The binder covered a patch of a CheY-like chemotaxis protein from Roseomonas, made of one face of a helix and the loops beside it. The helix offered hydrophobic side chains and then aspartates, while the loops contributed glutamine, proline, phenylalanine and basic residues.

Target sequence: MCDVLVVEDQAIVRMVLVDMLEDEGLAVREAATPEDALRFMEGPAGCSVLVTDIDLGVAGMDGFVVAARGRHHTPDLSVLFLSGRPSHFNGRSYSEKERTLIKPFRREELLTAVRALLSH

Starting binder, 93 residues: ESEEERKRRRRRRFRRYIRFLEPYAARKKRLFRRLKRKADEDAEEDFDELIELLLQLFEVLGEDEDDPGYVALKLVSLIDEIFEKLVEEEDDD

Here is the predicted structure of the unmutated complex.
């Protein structure tokens, strides 16, 4: 059973995210690459919320692509998009199952966003 | 969990995060070196000095921080900002 899948290529950022979420009692899985994230989401055990950085260090495979492909297998997937650059979010509209957060963020900002997505 | 135990856990996490920030900074330094011309040693030394001071400052100030994860994310953001400003300066000449 998985509450949150964290997709983040930078080990330090991924470690912080996992620590913040696990401290709140959430069941967390992590992936360092978009390929590993997609492989996990194609499996039988899905997570309720995807937390993904936009820039994952792989051309053509950003967090938006990961979310879109993940919804092929889990149509109700809720997503929290993370970025250090507000411009990544320009010109996009977000559904009620999507939230955005700019790095750096405090523990409570992350938890508020994730809890809101978990309650859908 | 006592206040003492909570404080000890925060310190352990902060120190672990700093240990992972060092290789992150080293990767940015190598990328900066690849993007620059060989003759620009002054800009490379400036990058190294700024990163060293930033890590030293946050090691001292961050030990008492209530949210060690936030401090780690802030450090990543600052390292990225320093890198981008120095690379941008080179491109704008």
């Amino acid at each position: 059973m998985c509450d949150v899948l964290v997709v983040e290529d930078q080990a330090i950022v991924r470690m912080v995210l996992v620590d913040m979420l696990e401290d709140e009692g959430l069941a967390v899985r992590e992936a360092a690459t978009p390929e590993d994230a997609l492989r996990f989401m194609e499996g039988p055990a899905g997570c309720s919320v995807l937390v993904t950085d936009i820039d994952l260090g792989v051309a053509g495979m950003d967090g938006f692509v990961v979310a879109a492909r993940g919804r092929h297998h889990t149509p109700d997937l809720s997503v929290l998009f993370l970025s250090g650059r507000p411009s990544h979010f320009n010109g996009r509209s977000y559904s009620e199952k999507e939230r955005t957060l700019i790095k750096p963020f405090r523990r409570e900002e992350l938890l508020t966003a994730v809890r809101a997505l978990l309650s859908h | 969990e006592s206040e003492e135990e909570r404080k000890r856990r925060r310190r352990r996490r902060f120190r672990r995060y700093i240990r992972f920030l060092e290789p992150y900074a080293a990767r940015k330094k190598r990328l900066f070196r690849r993007l620059k011309r060989k003759a620009d040693e002054d800009a490379e030394e400036d990058f190294d000095e700024l990163i060293e001071l930033l890590l030293q400052l946050f090691e001292v100030l961050g030990e008492d921080e209530d949210d060690p994860g936030y401090v780690a994310l802030k450090l990543v953001s600052l390292i990225d900002e320093i890198f981008e400003k120095l690379v941008e300066e080179e491109d704008d000449d």

Binding was never measured, and every structure and outcome here came from a prediction. The binder met the target mainly through its first and third helices. Each mutant carried several swaps in the binder and was compared with the running best, initially the starting design.

The first mutant changed arginine 16 to lysine, tyrosine 17 to glutamate, glutamate 65 to serine and leucine 73 to isoleucine. Arg16 and Tyr17 had both met the target's Met15 and Asp19, Glu65 its Arg106, and Leu73 its Val13, Val16, Pro104 and Phe105. Put simply, the swaps were predicted to make the binder stick far less tightly. Lys16 kept its contacts, but Ser65 lost the salt bridge, Ile73 lost target Val13, and Glu17 sat near target Asp19, probably repelling it.

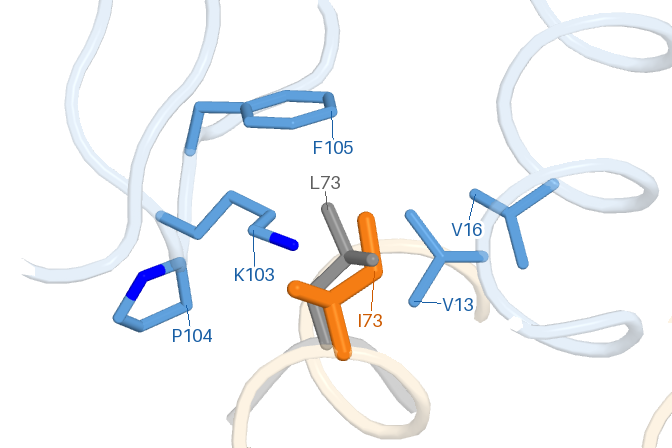
Leucine 73 to isoleucine (old side chain gray, new orange) beside target Val13, Val16, Pro104 and Phe105 (blue). These views use one predicted model apiece and draw its polar contacts as dashes; the description keeps to bonds found in a majority of the models.

Next came arginine 13 to lysine, tyrosine 24 to valine, aspartate 66 to proline and lysine 74 to arginine. Arg13 had bridged target Asp19 and Asp23, Tyr24 touched Gln10, Lys74 touched Pro104, and Asp66 had no partner. In this mutant, the modelled interaction was greatly weakened. Lys13 held only Asp23 and approached the target's positive Arg107, while Val24 lost contact. Binder Glu65 and Asp67 also let go of the target loop, perhaps because the neighbouring proline reshaped their backbone.

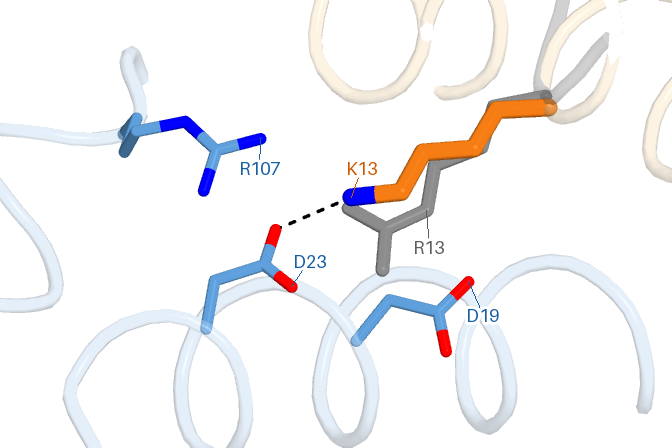
Arginine 13 to lysine, with target Asp19, Asp23 and Arg107.

Another mutant combined tyrosine 17 to arginine, leucine 21 to lysine, tyrosine 24 to glutamine and valine 76 to methionine. Tyr17, Leu21 and Val76 had surrounded target Ile12, with Tyr24 on Gln10. Predicted binding deteriorated sharply versus the running best. No reliable complex emerged, possibly because charged side chains suited this hydrophobic spot poorly.

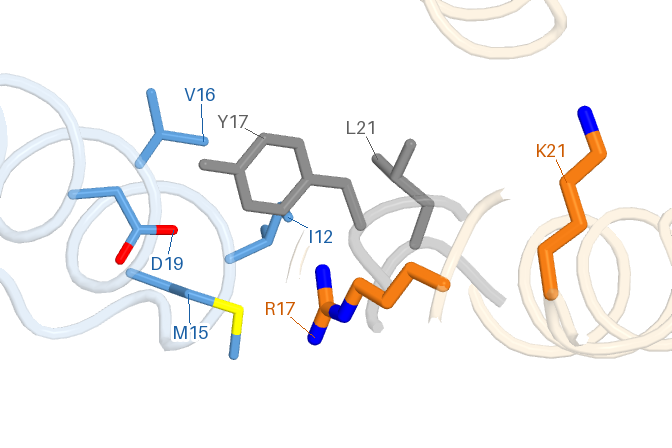
Tyrosine 17 to arginine and leucine 21 to lysine, overlaid on the earlier pose near target Ile12, Met15, Val16 and Asp19.

Tyrosine 17 to phenylalanine was tried with phenylalanine 20 to methionine, arginine 27 to tyrosine and leucine 73 to phenylalanine. Tyr17 had hydrogen-bonded to target Asp19, and Arg27 to Gln10. Phe20 had covered target Ala11, Ile12 and Met15, and Leu73 lay between the target's helix and loop. The predictions classed this mutant as strongly affinity-reducing. Both hydrogen bonds vanished, and Phe17 left Ile12. Met20 kept the old contacts and Phe73 reached further, to target Leu17 and Met20, but the added packing apparently could not compensate.

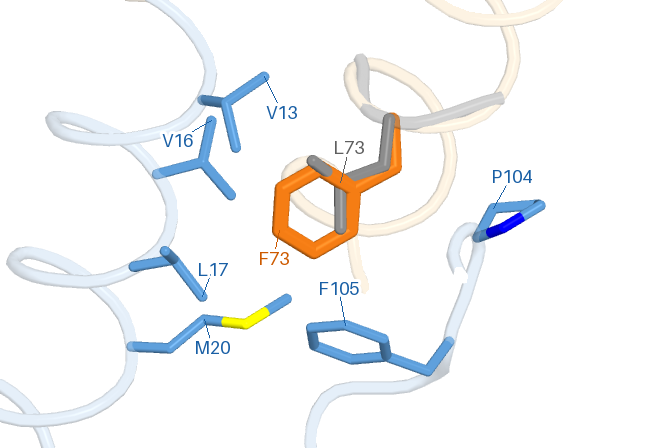
Leucine 73 to phenylalanine among target Val13, Val16, Leu17, Met20, Pro104 and Phe105.

The following swaps were arginine 16 to phenylalanine, tyrosine 17 to leucine, glutamate 65 to proline and tyrosine 70 to arginine. Arg16 and Tyr17 had held target Asp19, Glu65 paired with Arg106, and Tyr70 lay along Pro104, Phe105 and Arg106. Relative to the running best, the mutant was expected to bind much worse. Its placement was uncertain, plausibly because both binder helices had lost anchoring groups.

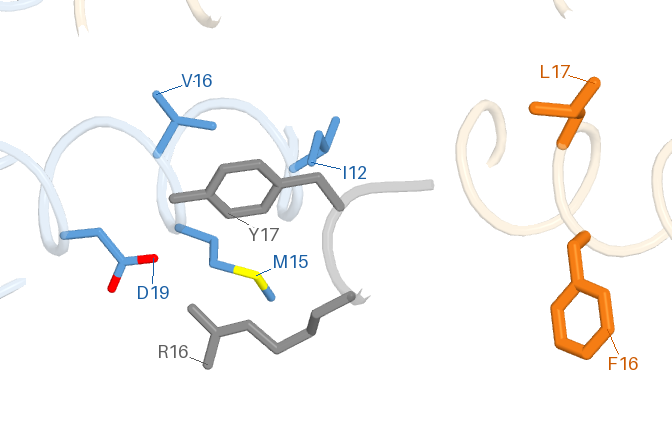
Tyrosine 17 to leucine and arginine 16 to phenylalanine, overlaid on the earlier pose by target Ile12, Met15, Val16 and Asp19.

Phenylalanine 20 to glutamate came with leucine 21 to tyrosine, glutamate 65 to lysine and glutamate 84 to aspartate. Phe20 and Leu21 had shared target Ile12, while the glutamates paired with target Arg106 and Arg85 respectively. In silico, affinity declined steeply. Tyr21 and Asp84 kept their partners, but Glu20 touched only Met15, Lys65 made no contact, and binder Tyr17 slipped off Ile12. A carboxylate beside this hydrophobic surface was a likely cost.

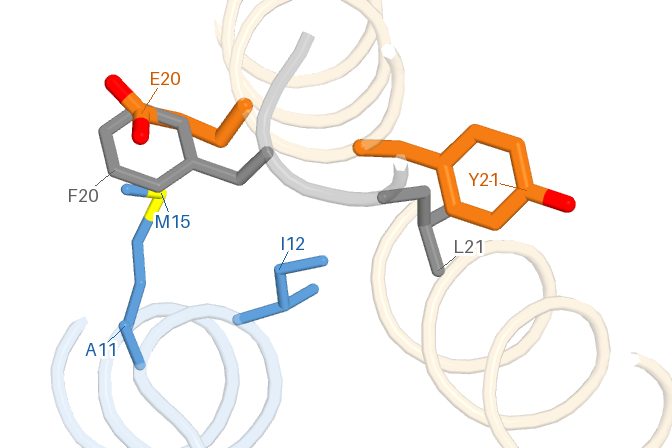
Phenylalanine 20 to glutamate and leucine 21 to tyrosine, with target Ala11, Ile12 and Met15.

Then came arginine 9 to tyrosine, tyrosine 17 to leucine, tyrosine 24 to arginine and glutamate 84 to methionine. The old residues had met target Asp23, the surface from Ile12 to Asp19, Gln10 and Arg85, respectively. In short, the mutant was predicted to hold the target far more loosely. No trustworthy pose was found; removing Tyr17 along with salt bridges at both ends of the site may have been too much.

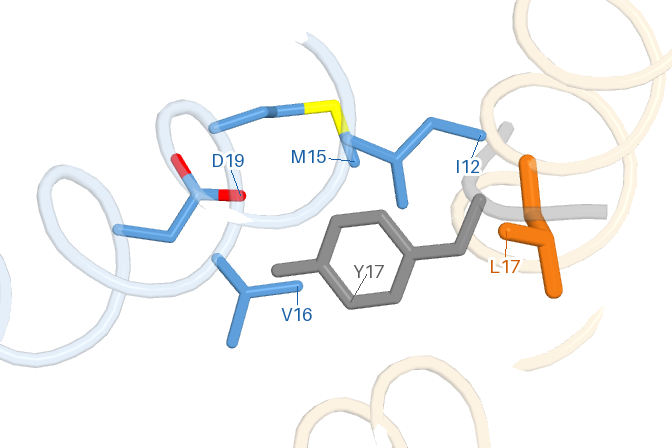
Tyrosine 17 to leucine, with target Ile12, Met15, Val16 and Asp19.

Tyrosine 17 to arginine was combined with phenylalanine 20 to valine, tyrosine 24 to glutamine and tyrosine 70 to phenylalanine. The first three rings had lined the target from Gln10 to Asp19, and Tyr70 its Pro104 loop. Here the computed interaction was much weakened. Phe70 kept its contacts, but the binder shifted: Arg17 touched only target Met15, and Arg16, Val20 and Gln24 lost their hold. The trouble therefore seemed to lie in the first helix.

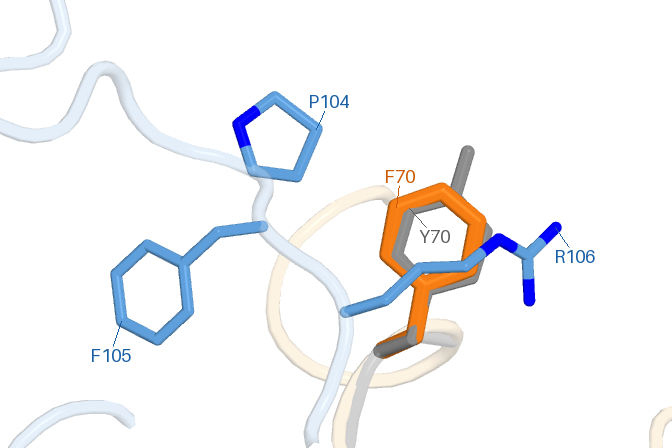
Tyrosine 70 to phenylalanine against target Pro104, Phe105 and Arg106.

In the third helix, a mutant changed alanine 72 to valine, lysine 74 to alanine, serine 77 to threonine and aspartate 80 to asparagine. Ala72 had touched target Ile12, Lys74 and Ser77 rested on Pro104, and Asp80 had no steady partner. Predicted binding improved, and this became the running best. Val72 reached target Val16 as well as Ile12, Ala74 and Thr77 stayed on Pro104, and Asn80 hydrogen-bonded to Gln10, which binder Tyr24 left. Slightly larger side chains may have filled the interface better, though no swap was tested alone.

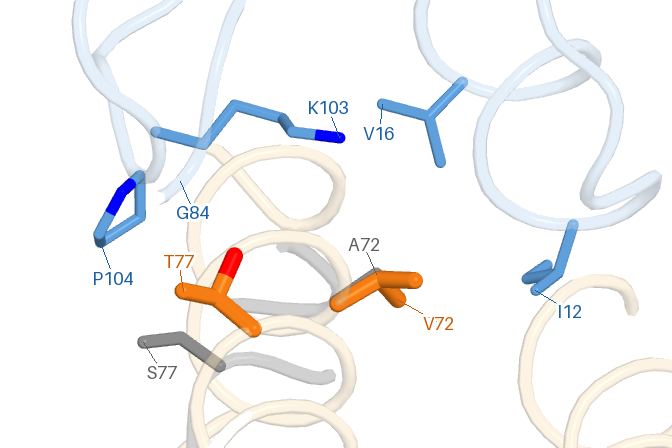
Alanine 72 to valine and serine 77 to threonine, near target Ile12, Val16 and Pro104.

On that background came tyrosine 24 to phenylalanine, arginine 34 to glutamate, aspartate 42 to alanine and glutamate 63 to methionine. Only Tyr24 had touched the target, now at Ile12. The mutant was classed as strongly affinity-reducing in the predictions. Phe24 merely grazed target Gln10, and the others remained out of contact. So small a change hardly explained the drop, and effects on the binder's own fold were possible.

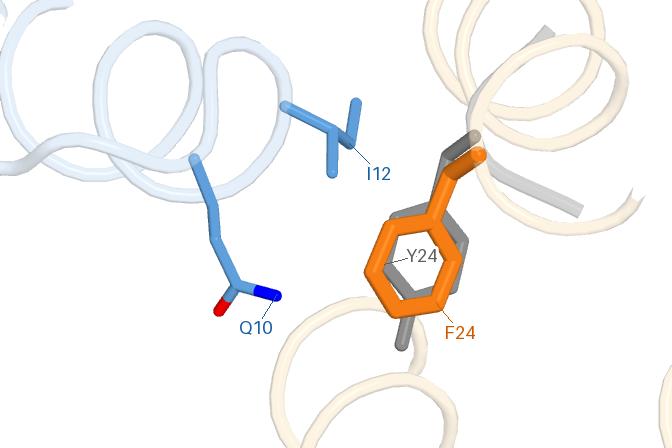
Tyrosine 24 to phenylalanine, with target Gln10 and Ile12.

The next set was phenylalanine 20 to glycine, lysine 38 to glycine, glutamate 65 to serine and alanine 74 back to lysine. Phe20 had covered target Ile12 and Met15, Glu65 paired with Arg106, Ala74 touched Pro104, and Lys38 had no partner. Relative to the running best, the mutant was expected to bind better, and it was carried forward. Gly20 only brushed Ile12, Ser65 lost the salt bridge, and Lys74 stayed on Pro104. These contacts did not explain the gain, but they suggested that Phe20 and Glu65 were dispensable.

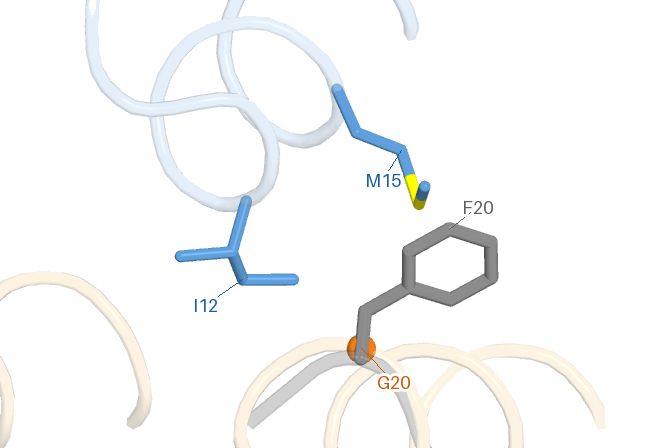
Phenylalanine 20 to glycine, with target Ile12 and Met15.

Arginine 9 to phenylalanine followed, with tyrosine 24 to histidine, leucine 61 to asparagine and glutamate 84 to aspartate. Tyr24 now spanned target Gln10 and Ile12, Glu84 paired with Arg85, and Arg9 and Leu61 had no steady contact. In silico, affinity fell far below the running best. Asp84 kept its salt bridge, while Phe9 just grazed target Asp23 and His24 just grazed Gln10. Lost packing on Ile12 may have contributed, as may a less stable binder without Leu61.

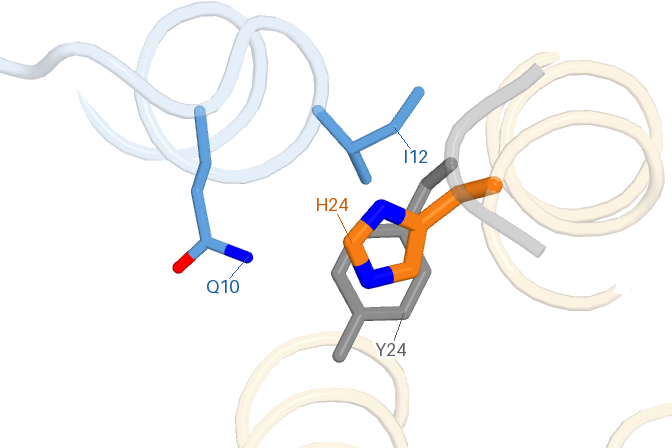
Tyrosine 24 to histidine, with target Gln10 and Ile12.

Another mutant changed arginine 9 to glutamate, tyrosine 17 to arginine, lysine 74 to glutamine and asparagine 80 to alanine. Tyr17 had stretched from target Ile12 to Asp19, Lys74 touched Pro104, Asn80 brushed Gln10, and Arg9 was free. Put simply, it was predicted to stick much less tightly. The binder shifted, and Arg17 paired with target Asp19 and Glu22 but left Ile12 and Val16, while binder Arg16 lost its partners. New salt bridges seemed a poor substitute for the ring's packing.

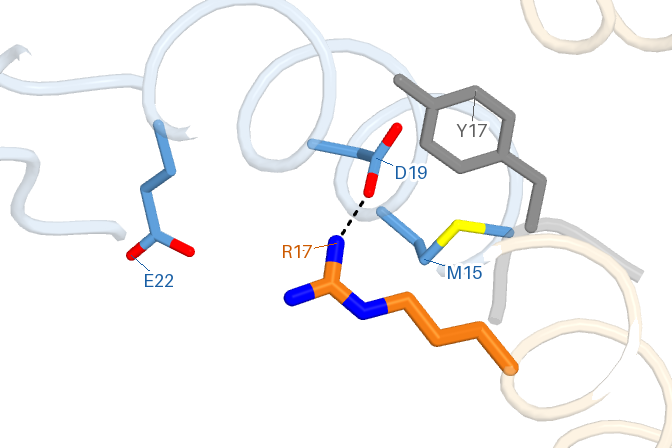
Tyrosine 17 to arginine near target Met15, Asp19 and Glu22, with the old binder overlaid on the new pose.

Arginine 13 to glutamate was joined by aspartate 67 to glutamate, leucine 73 to valine and asparagine 80 to alanine. Arg13 had bridged the target's aspartates, Asp67 bonded to its Arg107 backbone, Leu73 lay between its Val13 and Phe105, and Asn80 skimmed its Gln10. The modelled interaction was severely weakened in this mutant. No dependable pose remained. Glu13 would presumably repel the aspartates, and the shorter Val73 could leave a gap.

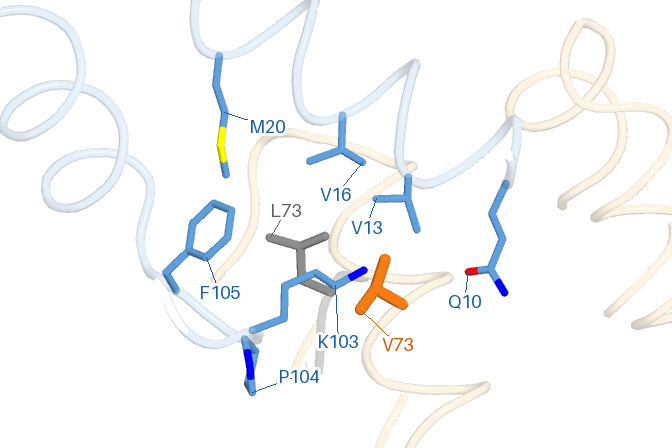
Leucine 73 to valine, overlaid on the earlier pose near target Val13, Val16, Pro104 and Phe105.

Then arginine 9 to lysine, arginine 13 to histidine, tyrosine 24 to phenylalanine and lysine 74 to tryptophan were tried. Arg9 had been free, Arg13 paired with target Asp19 and Asp23, Tyr24 touched Gln10 and Ile12, and Lys74 touched Pro104. Predicted binding held about steady, and the running best was unchanged. His13 hydrogen-bonded to both aspartates, apparently standing in for the salt bridges. Lys9 reached target Asp23, Phe24 stayed on Ile12 and Trp74 on Pro104, so phenylalanine 24 was not necessarily harmful.

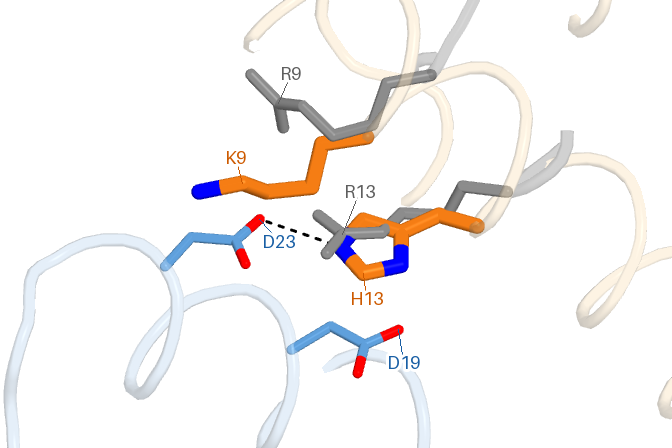
Arginine 13 to histidine and arginine 9 to lysine, with target Asp19 and Asp23.

A further mutant carried tyrosine 17 to isoleucine, tyrosine 24 to asparagine, tyrosine 70 to aspartate and threonine 77 to glutamate. Tyr17 and Tyr24 had shared target Ile12, and Tyr70 and Thr77 shared Pro104. The predictions marked it as strongly affinity-reducing. The binder could not be placed reliably, probably because the rings were gone and acids now faced the nonpolar proline.

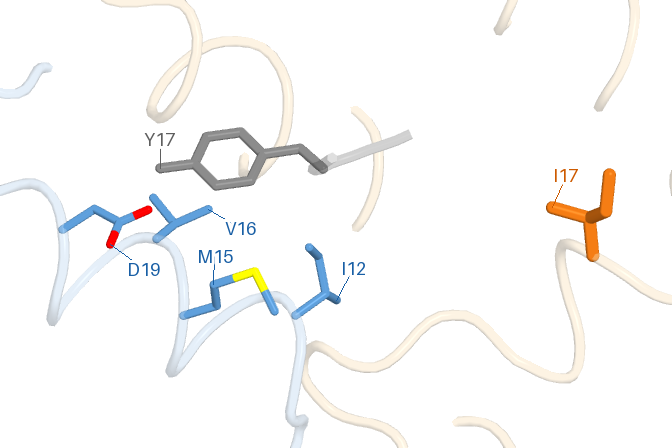
Tyrosine 17 to isoleucine, overlaid on the earlier pose beside target Ile12, Met15, Val16 and Asp19.

Tyrosine 17 to phenylalanine returned with leucine 21 to phenylalanine, tyrosine 70 to isoleucine and lysine 74 to tryptophan. The first pair had touched target Ile12 and the second Pro104, with Tyr17 also bonding to Asp19. Against the running best, much worse binding was expected. No convincing complex formed although every new residue was hydrophobic, suggesting that shape and the Tyr17 hydroxyl mattered too.

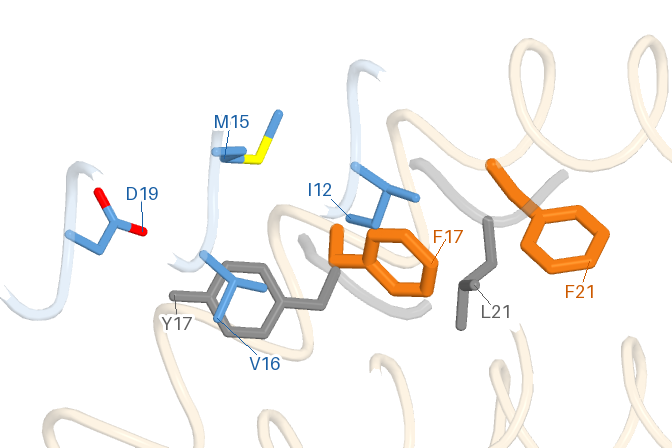
Tyrosine 17 to phenylalanine and leucine 21 to phenylalanine, overlaid on the earlier pose near target Ile12, Met15, Val16 and Asp19.

Next were glutamate 1 to methionine, tyrosine 70 to phenylalanine, leucine 78 to proline and isoleucine 82 to lysine. Only Tyr70 had touched the target, along Pro104, Phe105 and Arg106. In silico, affinity declined, though less drastically than in the other losses. Phe70 kept those contacts, but binder Val76 left target Val13, and binder Thr77 and Glu81 found new partners. Proline may have distorted the third helix.

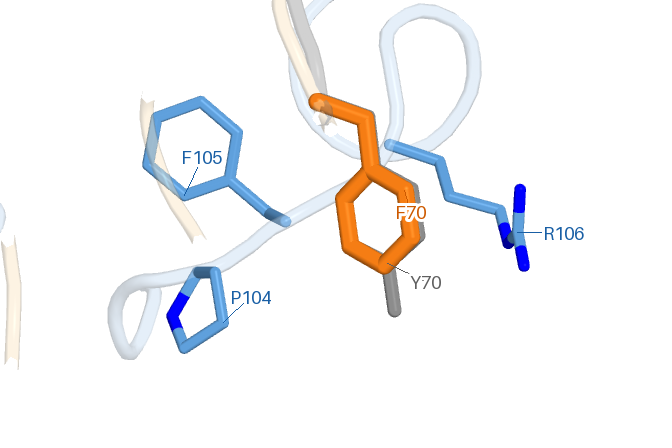
Tyrosine 70 to phenylalanine beside target Pro104, Phe105 and Arg106.

Arginine 9 to lysine was also combined with tyrosine 17 to lysine, glycine 20 to threonine and tyrosine 24 to phenylalanine. Arg9 had been free, Gly20 brushed target Ile12, and both tyrosines rested against it. Simply put, the mutant was predicted to stick far less tightly. Lys17 paired with target Asp19, but binder Arg16 lost that partner, and none of the new residues touched Ile12. Again, charge seemed unable to replace packing.

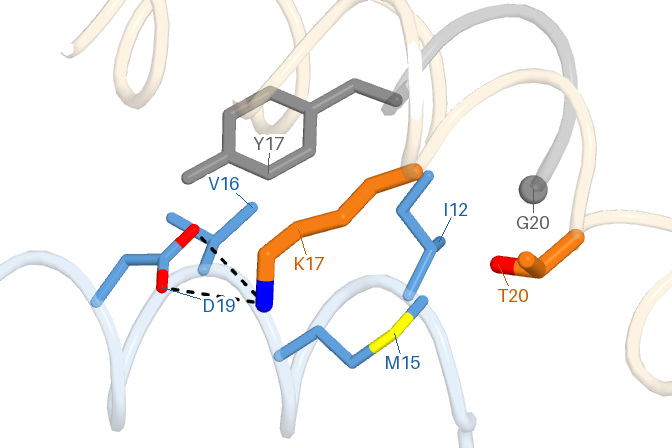
Tyrosine 17 to lysine and glycine 20 to threonine, with target Ile12, Met15, Val16 and Asp19.

The best design overall was the mutant that introduced Gly20. It differed from the start by Gly20, Gly38, Ser65, Val72, Thr77 and Asn80, had a confidently modelled interface, and was predicted to bind better.

Final binder: ESEEERKRRRRRRFRRYIRGLEPYAARKKRLFRRLKRGADEDAEEDFDELIELLLQLFEVLGEDSDDPGYVVLKLVTLINEIFEKLVEEEDDD

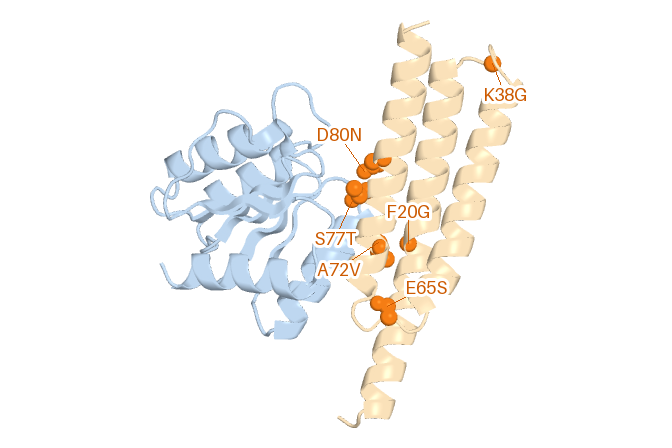
The final complex, with the target pale blue, the binder pale orange and side chains that differ from the start as orange spheres.

For this target, the predictions favored tyrosine at binder position 17, covering target Ile12, Met15 and Val16 while hydrogen-bonding to Asp19. Every mutant that replaced it fared far worse, although each carried other swaps. They also favored hydrophobic cover of target Ile12, Val13 and Val16 by binder Leu21, Val72, Leu73 and Val76, with tyrosine or sometimes phenylalanine at 24. The target's Pro104 loop suited an aromatic ring at 70, Leu73 and a small residue such as threonine at 77, while position 74 tolerated very different sizes.

Around this core, the favored design had Arg13 and Arg16 facing the target's aspartates, with histidine a possible alternative at 13. Binder Asp67 held the target's Arg107 backbone, and Glu84 paired with its Arg85. Neither a ring at 20 nor an acid at 65 appeared necessary. The predictions argued against acids facing target Asp19 and Asp23, charged residues over Ile12 or Pro104, and proline within the binder's third helix.